The target is the bacterial type 1 fimbriae regulatory protein FimE.

Target sequence: MRDYLFPDEIERLIATVKKSPRHGIRNNLMILLTYRHGLRISELVDLRLSDIDLQSGRINCRRLKGSLQNIHPLEGDELRLIKRWLRIRSNPSSEYLFISERGTPITRQAAWRIFKEAGEKAKLEINVRPHMLKHSCGYYLADKGCDTRLIQEYLGHKNIQNTVRYTQTNAKRFEGLWR

Starting minibinder sequence: MSAKDLSDADVLAVVKKYAARLNLSESTQLDLVDALKAFPSSRDAVRDFFTDHLGEEGFERNKAFIFRLADELEAR

In silico complex, binder last:
Amino acid sequence: MRDYLFPDEIERLIATVKKSPRHGIRNNLMILLTYRHGLRISELVDLRLSDIDLQSGRINCRRLKGSLQNIHPLEGDELRLIKRWLRIRSNPSSEYLFISERGTPITRQAAWRIFKEAGEKAKLEINVRPHMLKHSCGYYLADKGCDTRLIQEYLGHKNIQNTVRYTQTNAKRFEGLWR
Amino acid sequence: MSAKDLSDADVLAVVKKYAARLNLSESTQLDLVDALKAFPSSRDAVRDFFTDHLGEEGFERNKAFIFRLADELEAR
């Protein structure tokens, strides 16, 4: 079975969670950041306010111990959604970005359930798991023609073999070699 | 003791013991750590993860080995 989502499936997930009456903004942001920054579920739930620089439009993707610092730009839609979330969240003093209705940090179990339920409500034919969104980032970048080394750096992979999966079947990387 | 009571490093150390036979990349090993810490039961986590990763038949062929991974985590 496929272990990533196509861009239109990501759009369907986001459209579905936006309609949630209680957590649409938070869940939209969780999906969007996971996808665009290739986050593992542990990295997503551990994001701190100090990892977000709204003035410069940057996010520090804290990867596993020993990884290079991994700072990505944030696009305008991400910045607007982060600002909306910060205005409404239940515990403004929390150092964590994502918190529950009770004001505590979102657990890995809760985030896993949120992504799974979003896929079910969107009627996707594939059972959505958080790691699929991370892989979707890698495959999207490969389809856009990013080389394996750039994708490795973006995703914070220490071993390039973890990145090769996204590029090795993409014939587009060979286009233009003789021009 | 469940996987969620262990550090990520301790869970990963156990996962690495099983990784070669299951042909798990380092990235997949980290995804498995996340799954193990997202479920209340390590057996449920590996069933969910490896049914998706290997398919239903692949999970069934490797079931005893995969469940040893889960049981080792619970024994810690």
């Amino acid at each position: 079975m496929r272990d990533y989502l196509f861009p239109d499936e990501i759009e369907r997930l986001i459209a579905t969670v936006k309609k949630s009456p209680r957590h649409g903004i938070r869940n939209n942001l969780m999906i969007l950041l996971t996808y665009r920054h290739g986050l593992r579920i542990s990295e997503l739930v551990d994001l701190r306010l100090s990892d977000i620089d709204l003035q410069s439009g940057r996010i520090n993707c804290r990867r596993l111990k020993g990884s290079l610092q991994n700072i990505h730009p944030l696009e305008g839609d991400e910045l607007r959604l982060i600002k909306r979330w910060l205005r409404i969240r239940s515990n403004p003093s929390s150092e964590y970005l994502f918190i529950s209705e009770r004001g505590t940090p979102i657990t890995r179990q809760a985030a896993w359930r949120i992504f799974k339920e979003a896929g079910e409500k969107a009627k996707l034919e594939i059972n959505v798991r958080p790691h699929m969104l991370k892989h979707s980032c890698g495959y999207y970048l490969a389809d856009k023609g990013c080389d394996t080394r750039l994708i490795q750096e973006y995703l914070g992979h220490k071993n390039i073999q973890n990145t090769v999966r996204y590029t090795q079947t993409n014939a587009k990387r060979f286009e233009g070699l003789w021009r | 003791m469940s996987a969620k009571d262990l550090s990520d490093a301790d869970v990963l150390a156990v996962v690495k013991k099983y990784a070669a036979r299951l042909n798990l990349s380092e990235s997949t090993q980290l995804d498995l750590v996340d799954a193990l810490k997202a479920f209340p039961s390590s057996r449920d986590a590996v069933r969910d993860f490896f049914t998706d990763h290997l398919g239903e038949e692949g999970f069934e062929r490797n079931k005893a080995f995969i469940f040893r991974l889960a049981d080792e985590l619970e024994a810690r």

All structures and binding outcomes here are computed rather than measured.

What happens when binder Asp34, in helix 2, is mutated to Arg? The variant is predicted to diminish binding. Asp34 lies against target Ile41, hydrogen-bonds to Ser42 and forms a salt bridge with Arg108. The variant cannot be placed reliably, but repulsion between the two arginines is a plausible cause.

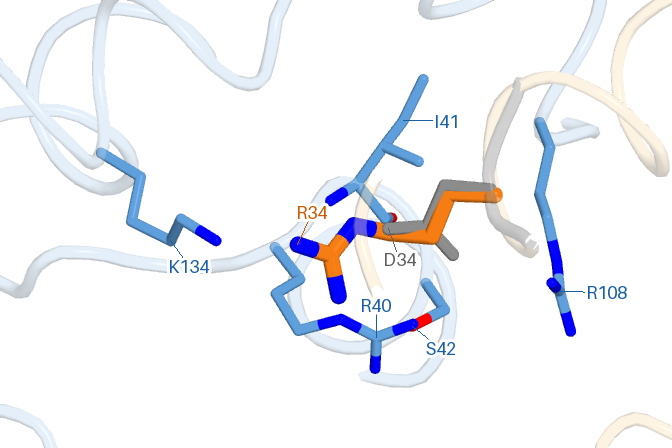
Asp34 to Arg, overlaid on the earlier pose near target Ser42 and Arg108, with the old side chain gray, the new one orange and target residues blue. The close-ups each come from a single predicted structure, whose polar contacts are dashed; the description keeps to bonds found in a majority of the models.

How does the binder fare with Ser27 to Asn in helix 2 and Asp48 to Trp in helix 3? Predicted binding diminishes. Ser27 makes a backbone hydrogen bond with target Asn162, and Asp48 pairs with target Arg129. With no dependable structure for the variant, neither mutation can be singled out.

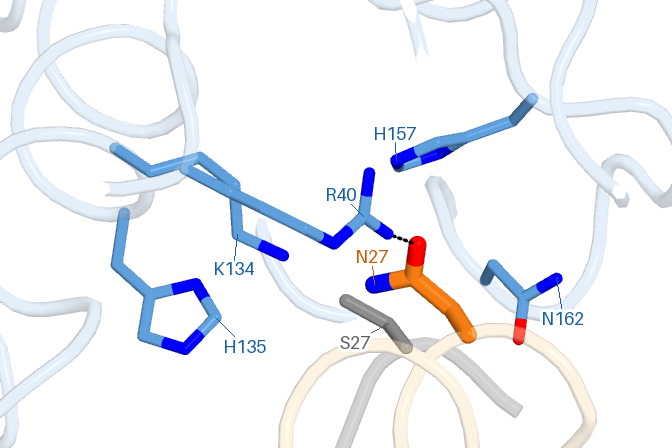
Ser27 to Asn near target Arg40, Lys134 and Asn162.

What does binder Asp31 to Gln do in helix 2? It is predicted to diminish binding. Asp31 touches target His131, hydrogen-bonds to His135 and forms a salt bridge with Lys134. The new geometry is uncertain, but a longer, neutral amide probably serves this network poorly.

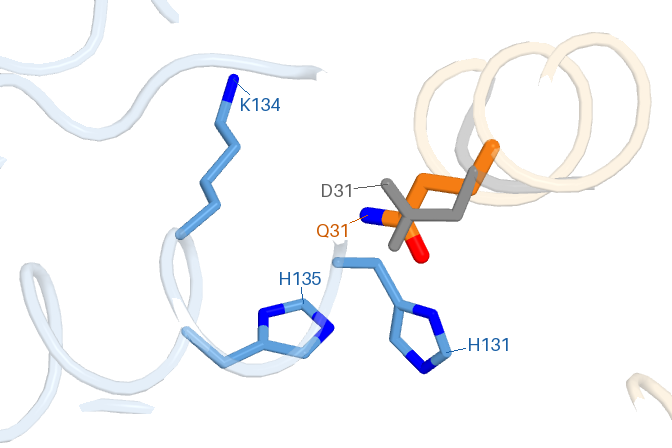
Asp31 to Gln beside target His131, Lys134 and His135.

What follows from Phe39 to Met, in the binder loop after helix 2? Predicted binding is about unchanged, so the starting design remains the running best. Both side chains rest on target Trp112, suggesting that this contact needs no aromatic ring from the binder. New hydrogen bonds elsewhere, to target Arg40 and Gln109, bring no evident gain.

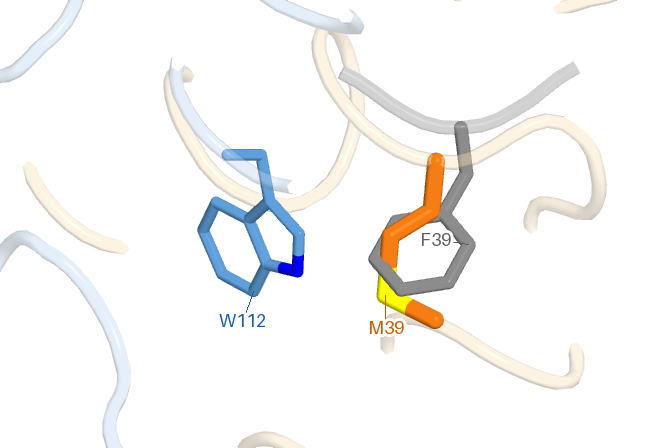
Phe39 to Met beside target Trp112.

What if the binder takes Asp8 to Leu in helix 1 and Leu30 to Phe in helix 2? The pair is expected to diminish binding. Asp8 forms a salt bridge with target Arg108, while Leu30 leans on target Arg40. Lost charge or added bulk could be responsible, but the variant's placement is too uncertain to tell.

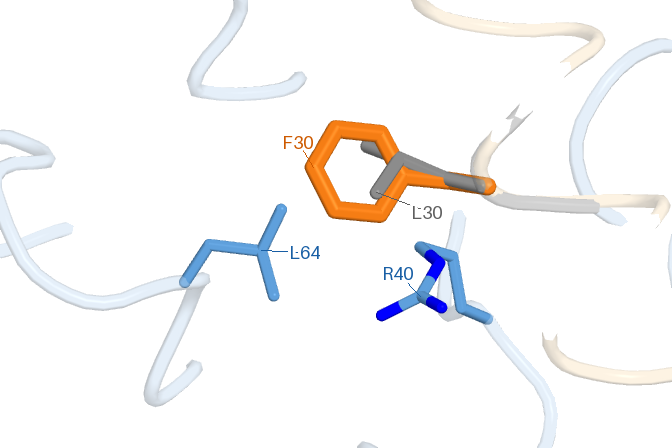
Leu30 to Phe, overlaid on the earlier pose near target Arg40 and Leu64.

How does binder Ser27 to Asp fare? It is predicted to boost binding and becomes the running best. Asp27 keeps serine's contacts with target Asn162 and adds salt bridges to target Arg40 and Lys134. A carboxylate appears to complement this positive patch better than a neutral hydroxyl does.

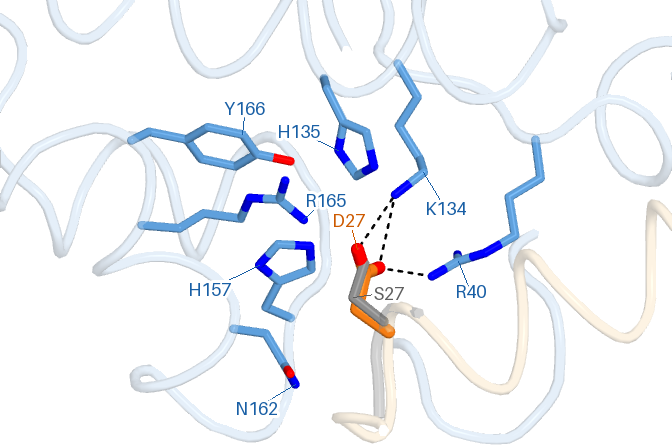
Ser27 to Asp among target Arg40, Lys134 and Asn162.

What comes of Leu30 to Asp with Ala38 to Asp, both in binder helix 2? Predicted binding diminishes sharply. In the running best, Leu30 touches target Arg40 and Ala38 sits against target Trp112. No reliable arrangement emerges for the variant. Pressing a charge against tryptophan could be costly, though this pair alone cannot assign blame.

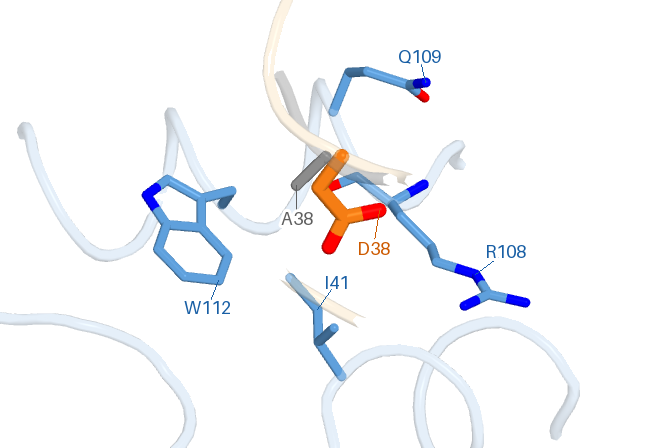
Ala38 to Asp, overlaid on the earlier pose near target Arg108 and Trp112.

What about binder Asp27 to Gln together with Phe39 to Trp? This variant is predicted to diminish binding greatly. Glutamine cannot reproduce the salt bridges to target Arg40 and Lys134, and a larger ring might crowd target Trp112. Both ideas are tentative, as the complex cannot be modelled with confidence.

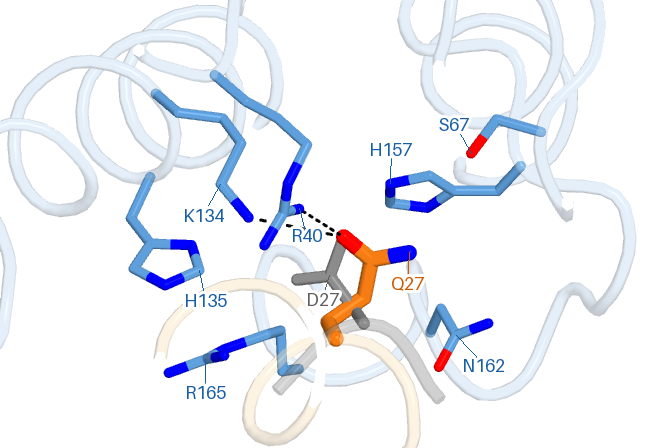
Asp27 to Gln near target Arg40, Lys134 and Asn162.

What does binder Asp48 to Met do? It boosts predicted binding and is carried forward. Asp48 holds target Arg129 through a salt bridge and a backbone hydrogen bond, whereas Met48 lies against both Arg129 and target Trp112. A flexible nonpolar chain covering the tryptophan seems worth more here than the charge pair.

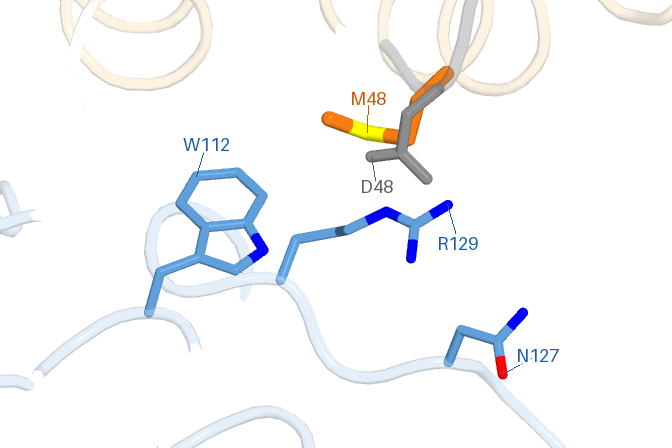
Asp48 to Met near target Trp112 and Arg129.

How does the binder respond to Glu26 to Asp in helix 2? Predicted binding holds about steady, and the running best keeps Glu26. Glutamate only grazes target Asn162, and aspartate brushes target Asn159 and Asn162, so the position appears peripheral.

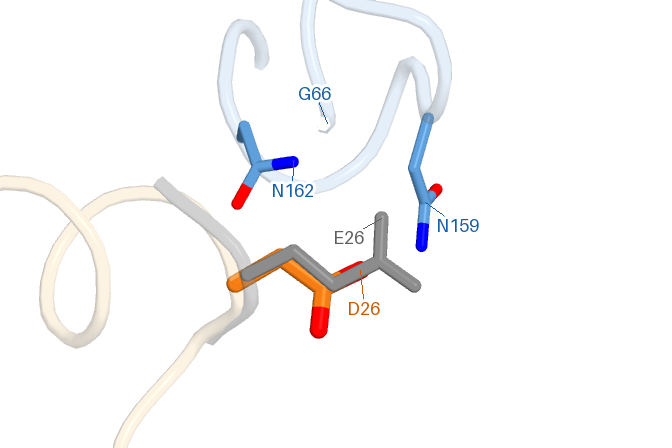
Glu26 to Asp near target Asn159 and Asn162.

What happens with Ala35 to Phe and Ala38 to Tyr in binder helix 2? Together they are predicted to diminish binding severely. Both alanines sit against target Trp112, with Ala38 also touching Arg108. Phe35 instead meets target Pro130 and His131, while Tyr38 extends its contacts to target Ile41 and Pro130. Meanwhile, binder Asp34 loses target Ile41 and binder Met48 loses target Trp112. One or both rings probably disturb a close fit.

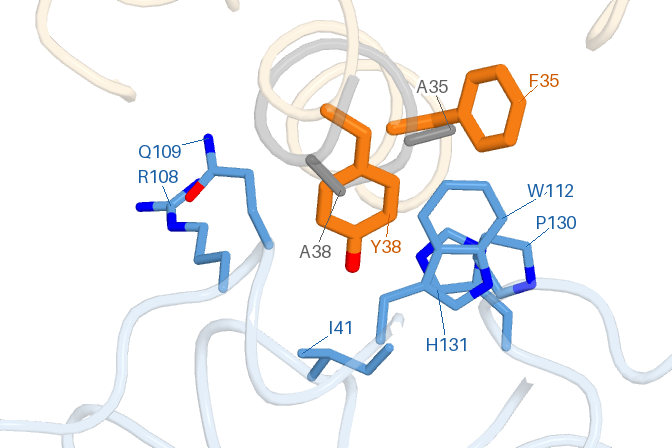
Ala35 to Phe and Ala38 to Tyr among target Ile41, Trp112, Pro130 and His131.

What is the effect of binder Asp8 to Tyr? Modelled binding diminishes. Tyr8 reaches target Ser42 and Leu64 but gives up the salt bridge to target Arg108, and binder Asp34 loses its bridge to that arginine too. The new packing apparently fails to repay these losses.

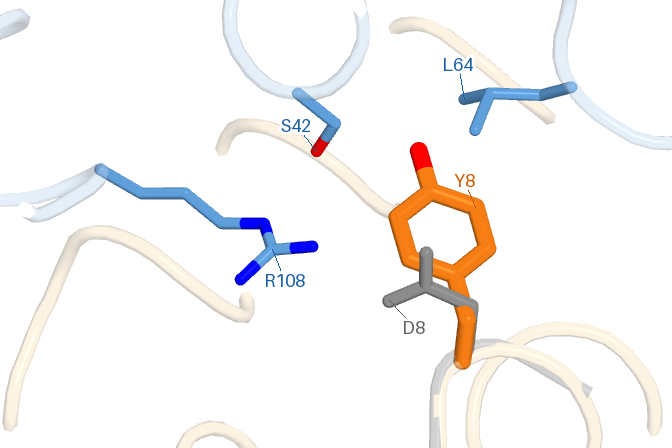
Asp8 to Tyr near target Ser42, Leu64 and Arg108.

How does binder Leu30 to Asp fare on its own? It is predicted to boost binding and joins the running best. Leucine touches target Arg40, Leu64 and Gly66, whereas aspartate forms salt bridges with target Arg40 and Lys65. Nearby pairings shift: binder Asp27 trades Arg40 for target Arg165, and Arg40 takes binder Asp34 in place of Asp31. This basic surface seems to welcome another acid. The result also points toward Ala38 to Asp as the liability in the earlier pair, although that variant lacked Met48.

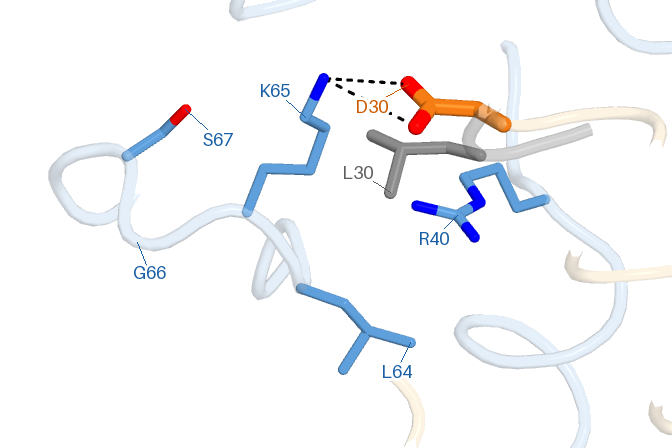
Leu30 to Asp beside target Arg40, Leu64 and Lys65.

What does Asp52 to His do in binder helix 3? It diminishes predicted binding greatly. Asp52 forms a salt bridge with target Arg129 and a backbone hydrogen bond with target Met1. His52 still touches both and hydrogen-bonds to Arg129 and the backbone of target Arg2, but the salt bridge is gone, as is the one between binder Asp34 and target Arg40. Hydrogen bonds seem a poor substitute for charge here.

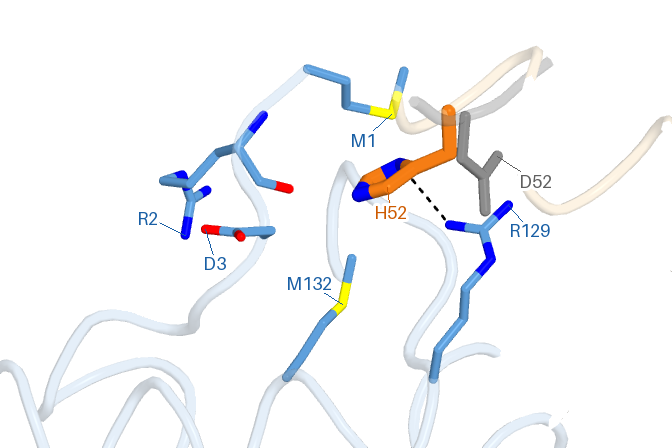
Asp52 to His near target Met1, Arg2 and Arg129.

What if binder Met48 is mutated back to Asp? Binding is predicted to diminish, so Met48 stays. Aspartate regains its salt bridge with target Arg129 but leaves target Trp112, and binder Asp52 loses its hold on target Met1. Salt bridges gained elsewhere do not make up the difference, which again suggests that nonpolar packing matters at this position.

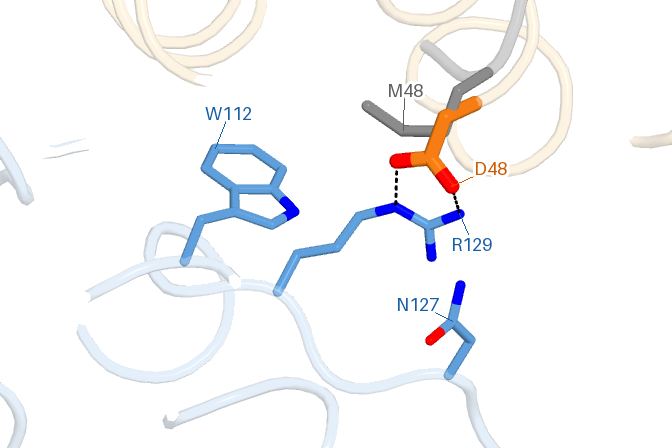
Met48 to Asp near target Trp112 and Arg129.

What follows from binder Asp30 to Ala? Computed binding diminishes steeply. Alanine still touches target Arg40 but cannot form the salt bridges to Arg40 and Lys65. Binder Asp27 and Asp31 take up Arg40, while Asp34 releases it and Asp27 loses target Arg165. Since both leucine and alanine trail aspartate, its advantage probably comes from charge rather than small size.

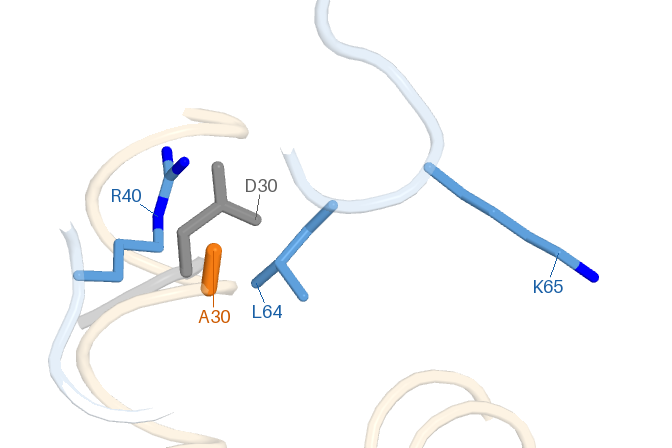
Asp30 to Ala beside target Arg40, Leu64 and Lys65.

What happens with Phe39 to Leu and Pro40 to Asp in the binder loop? The pair is predicted to boost binding, and both mutations are kept. Leu39 rests on target Trp112 as phenylalanine does. Pro40 only skims target Gln109, and Asp40 has no lasting partner on the target. These contacts do not explain the gain, and neither mutation can be credited alone.

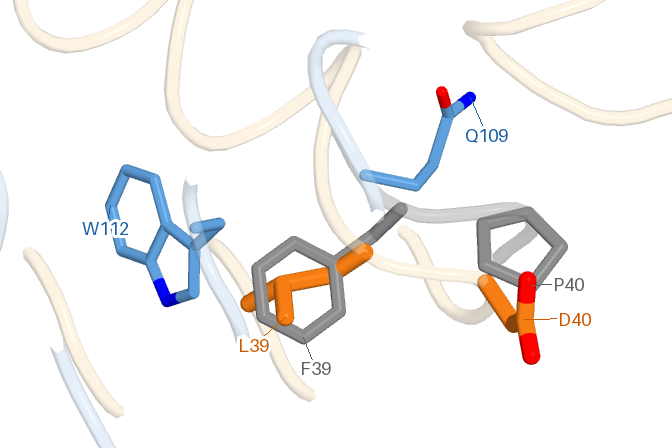
Phe39 to Leu and Pro40 to Asp near target Gln109 and Trp112.

The overall best design carries Ser27 to Asp, Leu30 to Asp, Phe39 to Leu, Pro40 to Asp and Asp48 to Met. Together these mutations are predicted to boost binding greatly over the start, and the interface is modelled with confidence.

Final sequence: MSAKDLSDADVLAVVKKYAARLNLSEDTQDDLVDALKALDSSRDAVRMFFTDHLGEEGFERNKAFIFRLADELEAR

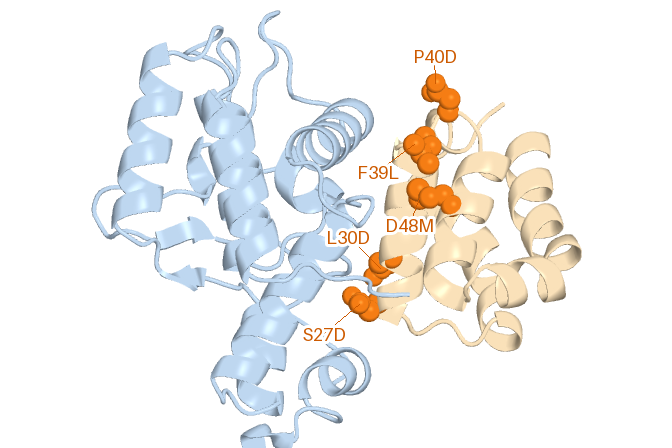
The final complex, with the target pale blue, the binder pale orange and side chains that differ from the start as orange spheres.

The predictions favor a binder with an acidic face on helix 2. Its Asp27, Asp30, Asp31 and Asp34 collectively engage target Arg40, Arg108, Lys134 and Arg165. Binder Asp8 and Asp52 add salt bridges from the other helices, to target Arg108 and Arg129 respectively.

Around target Trp112, the predictions favor nonpolar side chains: small alanines at binder positions 35 and 38, methionine at 48, and a hydrophobic residue at 39, with leucine alongside Asp40 faring best. They argue against neutralizing or reversing the charge of the interface aspartates, against placing large rings at 35 and 38 together and, less certainly, against an acid at 38.